# Fitting a minibinder to a mixed polar and hydrophobic site on a glycosyltransferase

The site on this glycosyltransferase family 9 protein from Enterobacteriaceae posed a problem of mixed chemistry. Aromatic and aliphatic side chains lay among serine hydroxyls, charged groups and exposed loop backbone. A binder had to cover the hydrophobic patches without stranding the polar groups beside them.

The target sequence was: MITSKNNSWLLNTDVPDFDLGEYILFCPNASTKIRSIPSRFHVEIVEELSHEFGVKVLGFNDVDHPNFFNISNISSDTLSFAGIIKHACFLYTCDSSALHLGAGFNIPTRCIFTTVKPELRSLYYTKCESIYIGNNHTAGVHCSEDDYMLEVLNKEFEEFYA

The starting design, a 93-residue minibinder, was: MKEKIKKLIDLAIEEVGEEDEEKLNEIENQIDELLEEVNPNNPSKAFLMFLLHFYDYAFEAGASPGKVKEDLEELLDEDKLDEIIDEIIKELQ

Here is the predicted structure of the unmutated complex.
Amino acid sequence: MITSKNNSWLLNTDVPDFDLGEYILFCPNASTKIRSIPSRFHVEIVEELSHEFGVKVLGFNDVDHPNFFNISNISSDTLSFAGIIKHACFLYTCDSSALHLGAGFNIPTRCIFTTVKPELRSLYYTKCESIYIGNNHTAGVHCSEDDYMLEVLNKEFEEFYA
Amino acid sequence: MKEKIKKLIDLAIEEVGEEDEEKLNEIENQIDELLEEVNPNNPSKAFLMFLLHFYDYAFEAGASPGKVKEDLEELLDEDKLDEIIDEIIKELQ
């Protein structure tokens, strides 16, 4: 059975430290909207994270919240992004590359899955809490920008936060 | 094992810059099928998943597809790839 060894090599990777203090990293976007956390819920999530952890929340998109800061200006390449993840105290993300970097650096993580089931992505990640917010219509869809599918997803998120 | 891991990396590189949803879903299905063959129990799975989803990372980081491809190819030179594969094999023992 799987042990907790899925992150051994990344812990030794030489990545930059931008000296940003204590922060949660919020990475809600994947390469496709169907796997992303809809933007209308970002403020609520940042509020929850702020209350739970009491530290600033950083990210690469705009969130209208006083405790959120966009740091896109310092993430210019692969190693910069990896370094920002490595030095986060907590990662909140979706089914995207940030999840796997977080696992590789052994960062405590919460990950929202909307289509692909967690057992195909994060089951063996020992510090990852995986939450599935999807249904039979979104299940197994890797890529979609279709408005109807996105509305199905929005309704699932509305019910989850209701 | 090495051949399958190289195939996964080739699929991830093929995905960079691809905009056709049907092709993207096909590539991702092949990746998922191959990952289940390689090892859901692999302790180095986080690295493999990172390599296979490198395109999503570029979207999050704001890097161009061309820059993403350059960075991925640099990380995957023959010596680094062999070192990574050897580490995975060691952890499976």

All structures and outcomes here came from computation, with no assay behind them.

Binder helix 3 ran across the middle of the site, meeting target Ser31, Thr78, Phe81 and the stretch from Ser96 to Leu101, while helix 2 followed the target loop from His142 to Glu145. Each variant was made from the working design, the best so far, and compared with it.

## 1. E15K and E60D

The affinity of the E15K/E60D variant was estimated to be higher than that of the starting design. Binder Glu60 had touched target Asn29 and Phe81 and hydrogen-bonded to the Asn29 backbone. The shorter Asp60 kept Phe81 and bonded to target Ser96 instead. Binder residue 15, in helix 1, had no stable contact with either charge. The new serine bond may have helped, but the two mutations were not separated. Both entered the working design.

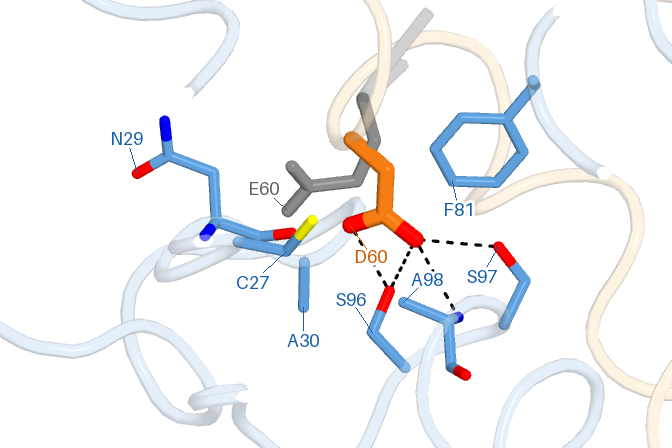
E60D near target Asn29, Phe81 and Ser96, with the old side chain in gray, the new one in orange and target residues in blue. The close-ups each come from a single predicted structure, whose polar contacts are dashed; the description keeps to bonds found in a majority of the models.

## 2. E21R

With E21R, the binder's predicted hold loosened sharply. Glu21, in binder helix 2, had rested against target Ser144 and hydrogen-bonded to the backbone of Glu145, despite the like charge nearby. Arg21 only grazed target Cys143. An arginine side chain cannot accept a hydrogen bond from a backbone amide, so that bond probably mattered more than any repulsion between the glutamates. Glu21 was kept.

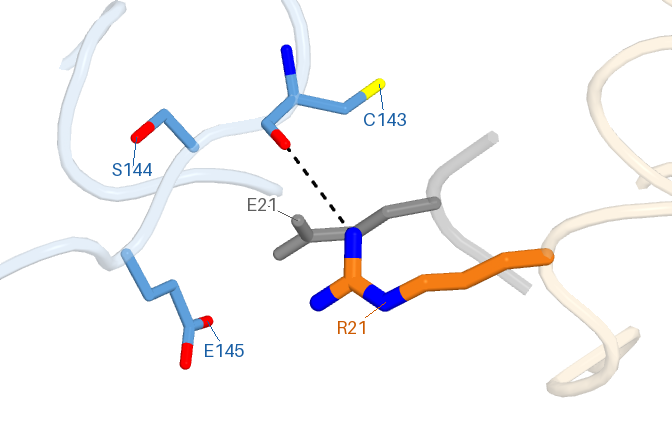
E21R beside target Cys143, Ser144 and Glu145.

## 3. L24V and D56Q

The prediction for L24V with D56Q pointed to a loss of affinity. Binder Val24 still touched target Cys143, as leucine had. In helix 3, Asp56 had formed a salt bridge with target Arg35 and hydrogen bonds to the side chain and backbone of Ser31, whereas neutral Gln56 merely lay against Ser31. The pose shifted, and binder Phe50 left target Thr78 and Ser97. Losing the carboxylate was the likelier cause, although it was not tested alone. Neither mutation was retained.

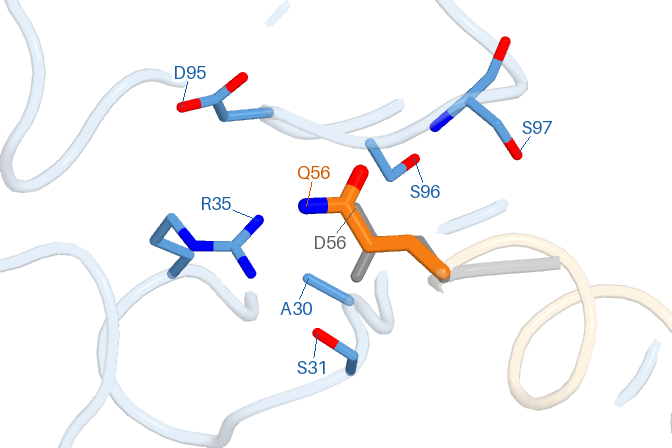
D56Q with target Ser31, Arg35 and Ser96.

## 4. F47V and H53S

The modelled interaction of the F47V/H53S variant kept about the strength of the working design. Both mutations shrank side chains in binder helix 3. Val47 held on to target Trp9 but lost Asn7, and Ser53 retained target Ser97 but lost His100. Binder Ile84 also reached Trp9, perhaps compensating. The two rings appeared dispensable in this combination, but the working design stayed as it was.

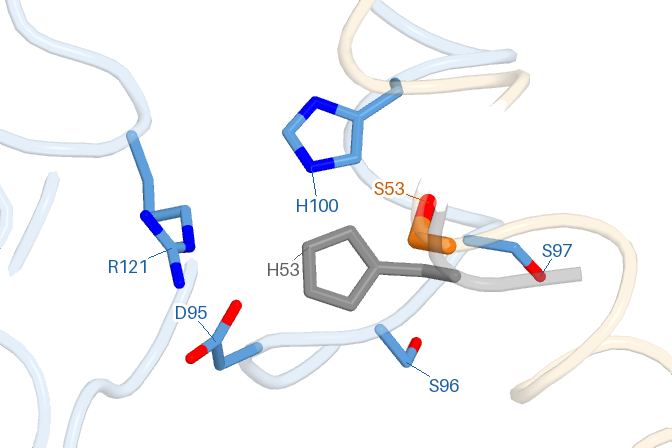
H53S near target Ser97 and His100.

## 5. N25D and Y57L

Variant N25D/Y57L was predicted to be a weaker binder. Binder Asn25 had hydrogen-bonded to the backbone of target His142 and Cys143; Asp25, lacking the amide donor, kept only the His142 bond. In helix 3, Leu57 preserved the tyrosine's packing against target Thr78 and Phe81 but lost its hydrogen bonds to Asp77, Thr78 and Ser97. Binder Asp56 also lost its bond to the target Ser31 backbone. Either mutation could have been responsible, and both were dropped.

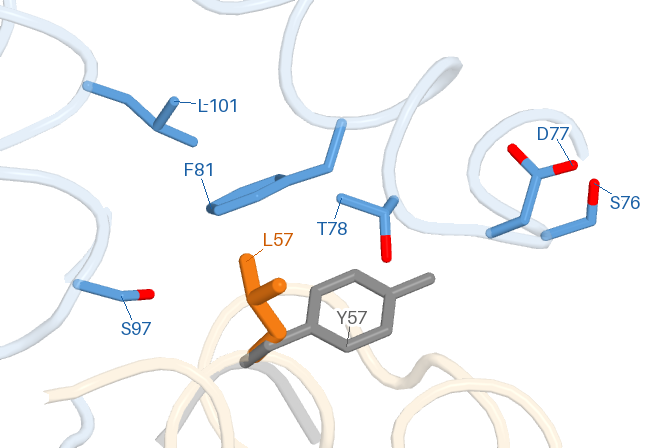
Y57L with target Asp77, Thr78, Phe81 and Ser97.

## 6. D32A and A46Y

The computed affinity of the D32A/A46Y variant was close to that of the working design. Ala32, in binder helix 2, gave up the aspartate's salt bridge with target Arg121 and hydrogen bond to His142. In helix 3, Ala46 had touched target Ala103, while the much larger Tyr46 reached His100, Gly104 and Tyr125. The added packing may have offset the polar losses, or neither may have mattered much. The pair was not carried forward.

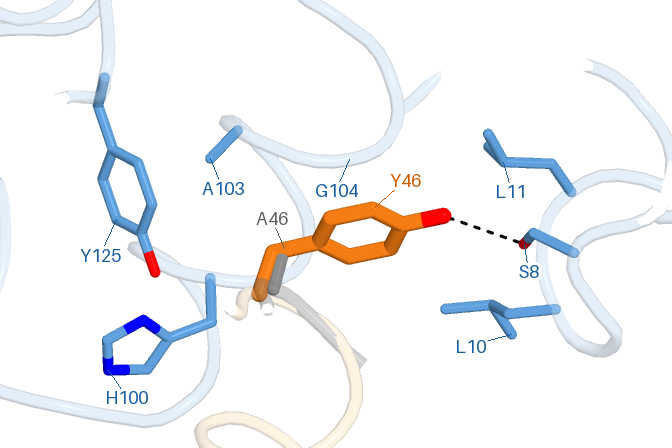
A46Y among target His100, Ala103, Gly104 and Tyr125.

## 7. F59L and D60E

With F59L and D60E, the binder's modelled grip loosened. Binder Phe59 had covered target Ala30 and Ser31, and the smaller leucine made no lasting contact. Glu60 touched only target Asn29, giving up the aspartate's Phe81 contact and Ser96 hydrogen bond. The phenyl ring may have steadied this end of helix 3 and helped position its neighbor, but the pairing left that uncertain. Both mutations were set aside.

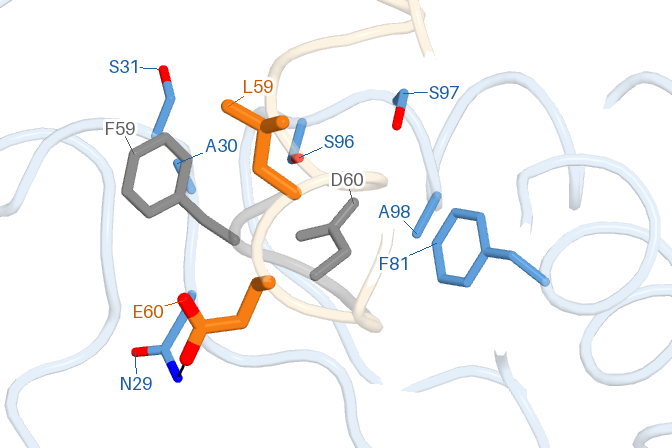
F59L and D60E near target Asn29, Ala30, Ser31, Phe81 and Ser96.

## 8. S44W and Q93D

A drop in affinity was forecast for S44W with Q93D. Ser44, in the binder loop before helix 3, had hydrogen-bonded to the backbone of target Lys5, whereas Trp44 only brushed Asn6. Binder residue 93 made no persistent contact in either form. Some contacts appeared along helix 3, but binder Pro43 lost target Tyr124, and Phe50 lost Thr78 and Ser97. The bulky indole may have disturbed the seating of the loop. Neither mutation was kept.

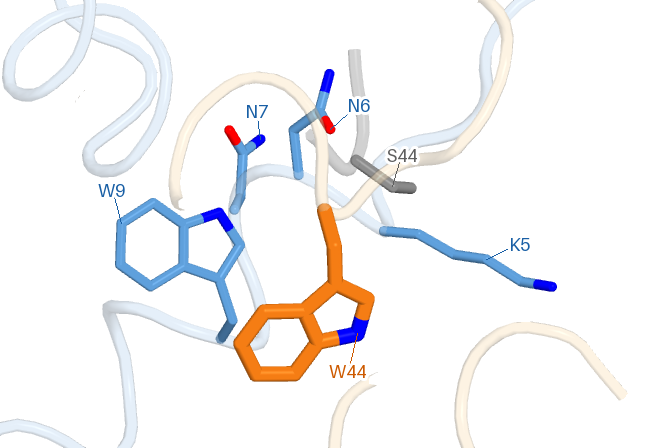
S44W beside target Lys5, Asn6, Asn7 and Trp9.

## 9. N25P and E28F

The predicted interaction of the N25P/E28F variant lost a great deal of strength. Binder Asn25 had bonded to the backbone of target His142 and Cys143, and Glu28 had lain against His142. The variant could not be placed reliably, so there were no new contacts to interpret. Proline removes the side-chain hydrogen bonds and tends to disrupt a helix, making it the natural suspect, though Phe28 may have contributed. The working design was unchanged.

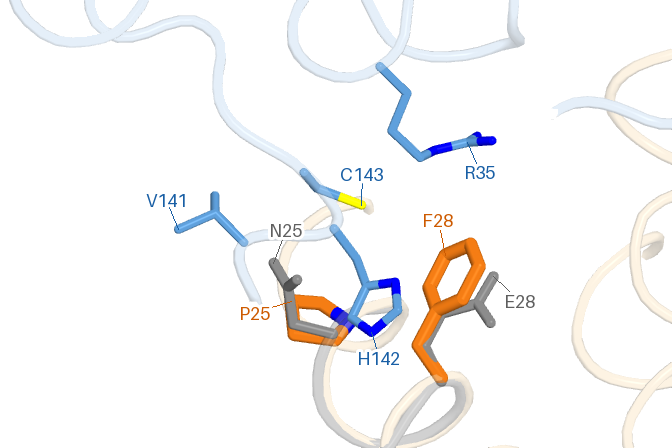
N25P and E28F near target His142 and Cys143.

## 10. D60E and A63I

Variant D60E/A63I emerged from the prediction as an improved binder. Binder Glu60 kept the aspartate's target Phe81 contact and Ser96 bond, and added hydrogen bonds to the Ser97 hydroxyl and the backbone of Ser97 and Ala98. Amides at the start of a helix, as these were, suit a carboxylate well. In the following binder loop, Ile63 reached target Asp77, where alanine had made no steady contact.

Glutamate had sat differently in the starting design and in variant 7, so its length alone could not explain the gain. Ile63 may have helped seat it. Both mutations joined the working design.

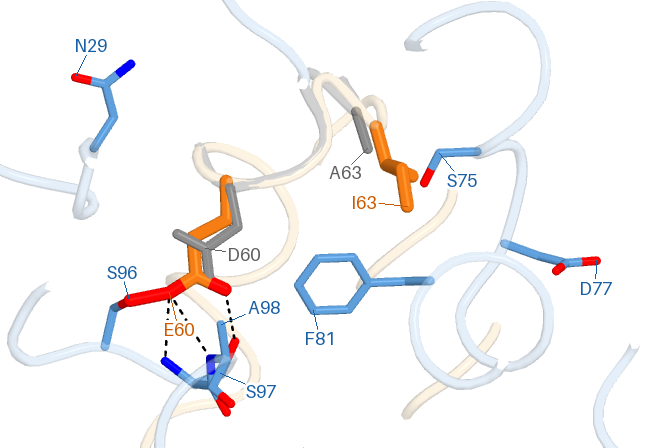
D60E and A63I with target Asp77, Phe81, Ser96, Ser97 and Ala98.

## 11. E21R

On this new background, the E21R variant's affinity was estimated to be lower than that of the working design. Binder Arg21 now formed a salt bridge with target Glu145, but surrendered the glutamate's backbone hydrogen bond and its contacts with Cys143 and Ser144. The penalty was milder than in variant 2, yet an exposed ion pair apparently could not replace a close fit to the loop. Glu21 stayed.

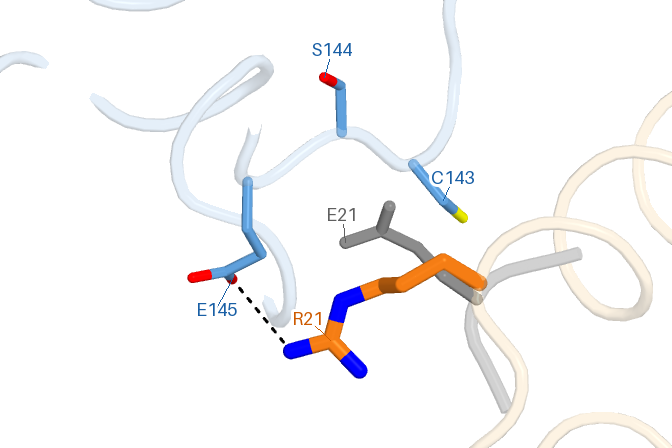
E21R with target Cys143, Ser144 and Glu145.

## 12. E21D and D71L

With E21D and D71L, the computed hold on the target slackened greatly. Binder Asp21 kept the charge and touched target Cys143, but lost Ser144 and the Glu145 backbone bond, presumably for lack of reach. In binder helix 4, Asp71 had hydrogen-bonded to the hydroxyl and backbone of target Thr78. Leu71 could do neither and scarcely met that residue. Polar anchors were thus lost at separate sites, and their shares of the damage were unknown. Both mutations were discarded.

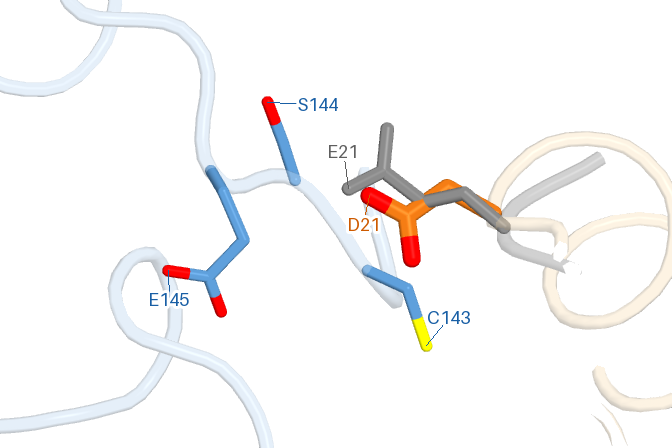
E21D alongside target Cys143, Ser144 and Glu145.

## 13. Y57I

The prediction for Y57I signalled a gain in affinity. Binder Ile57 kept the packing against target Thr78 and Phe81 while shedding the tyrosine's Asp77 contact and hydrogen bonds. Binder His53 and Asp56 newly engaged target Ser96, though helix 2 lost some contacts. A compact side chain may have let helix 3 settle better.

Leucine had made the same contacts in variant 5, so that predicted loss may have reflected N25D, the different branching or the earlier background. Ile57 entered the working design.

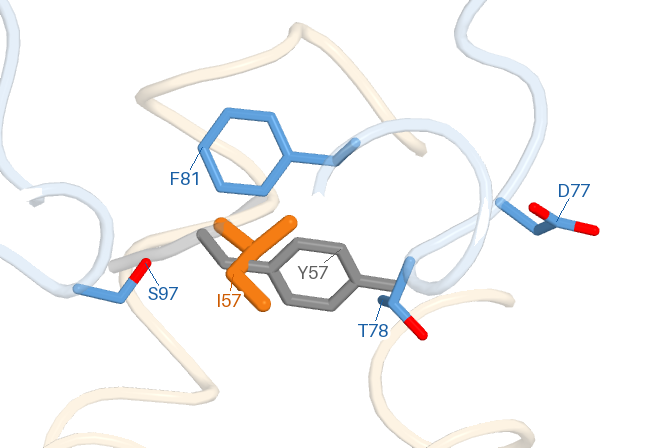
Y57I with target Asp77, Thr78, Phe81 and Ser97.

## 14. L81I

The L81I variant's modelled interaction retained roughly the strength of the working design. Neither side chain at this position in binder helix 5 made a stable contact with the target, consistent with a conservative exchange away from the interface. Leu81 was kept.

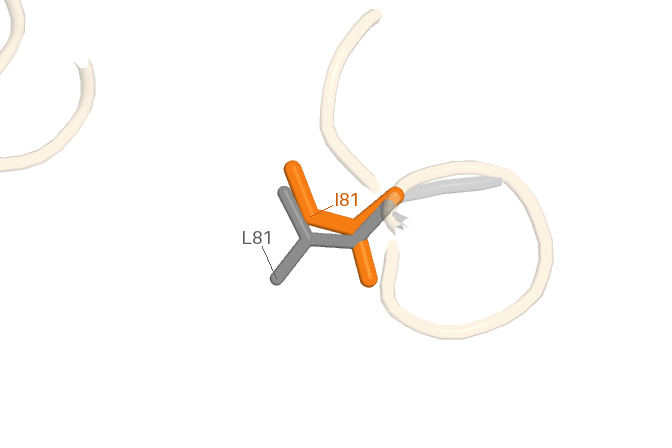
L81I, with no target residue close enough to be drawn.

## 15. E60F

Variant E60F was modelled as a poorer binder. Binder Phe60 touched target Asn29, Phe81 and Ala98, but could not reproduce the glutamate's hydrogen bonds to Ser96, Ser97 and Ala98. Binder His53 and Asp56 also lost target Ser96, and new hydrogen bonds from helix 2 did not make up the difference. Despite the nearby target phenylalanine, this spot appeared to prefer a hydrogen-bond acceptor. Glu60 remained.

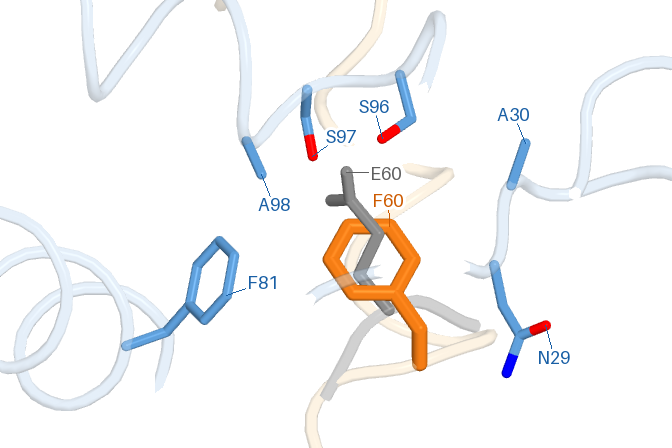
E60F among target Asn29, Phe81, Ser96, Ser97 and Ala98.

## What this target wants from a binder

The best design overall was variant 13, predicted to bind far better than the start, with a confidently modelled interface. It carried E15K, Y57I and A63I, and position 60 had returned to glutamate.

Its sequence was: MKEKIKKLIDLAIEKVGEEDEEKLNEIENQIDELLEEVNPNNPSKAFLMFLLHFYDIAFEAGISPGKVKEDLEELLDEDKLDEIIDEIIKELQ

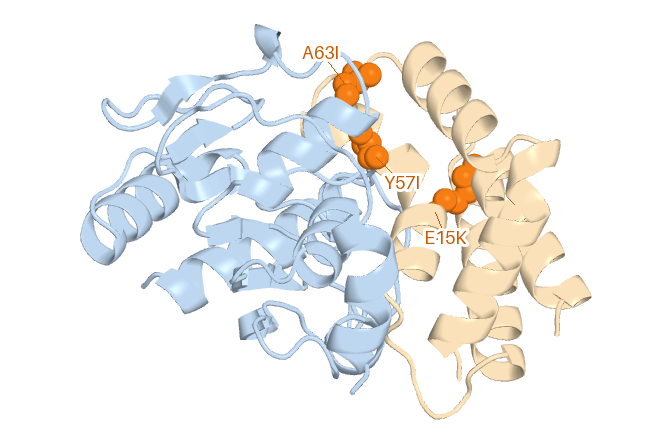
The whole final complex, with the target in pale blue, the binder in pale orange and side chains that differ from the start as orange spheres.

The predictions favored binder carboxylates that reached the target's backbone amides and hydroxyls: Glu21 at the Glu145 backbone, and Glu60 at Ser96 through Ala98. On the evidence of paired mutations, they also favored binder Asp56 at target Ser31 and Arg35, Asp71 at Thr78, and the Asn25 amide at the Cys143 backbone.

Around these polar anchors, they favored a compact hydrophobe, binder Ile57, against target Thr78 and Phe81. Less certainly, they supported binder Phe59 over target Ala30 and Ser31, and Ile63 beside Asp77. Binder positions 32, 46, 47, 53 and 81 tolerated the changes tried.

The predictions argued against arginine at binder position 21, even with a salt bridge on offer, and against exchanging an anchoring carboxylate for a hydrophobe. Proline within helix 2 and a bulky ring at position 44 also looked risky, although neither was tried alone.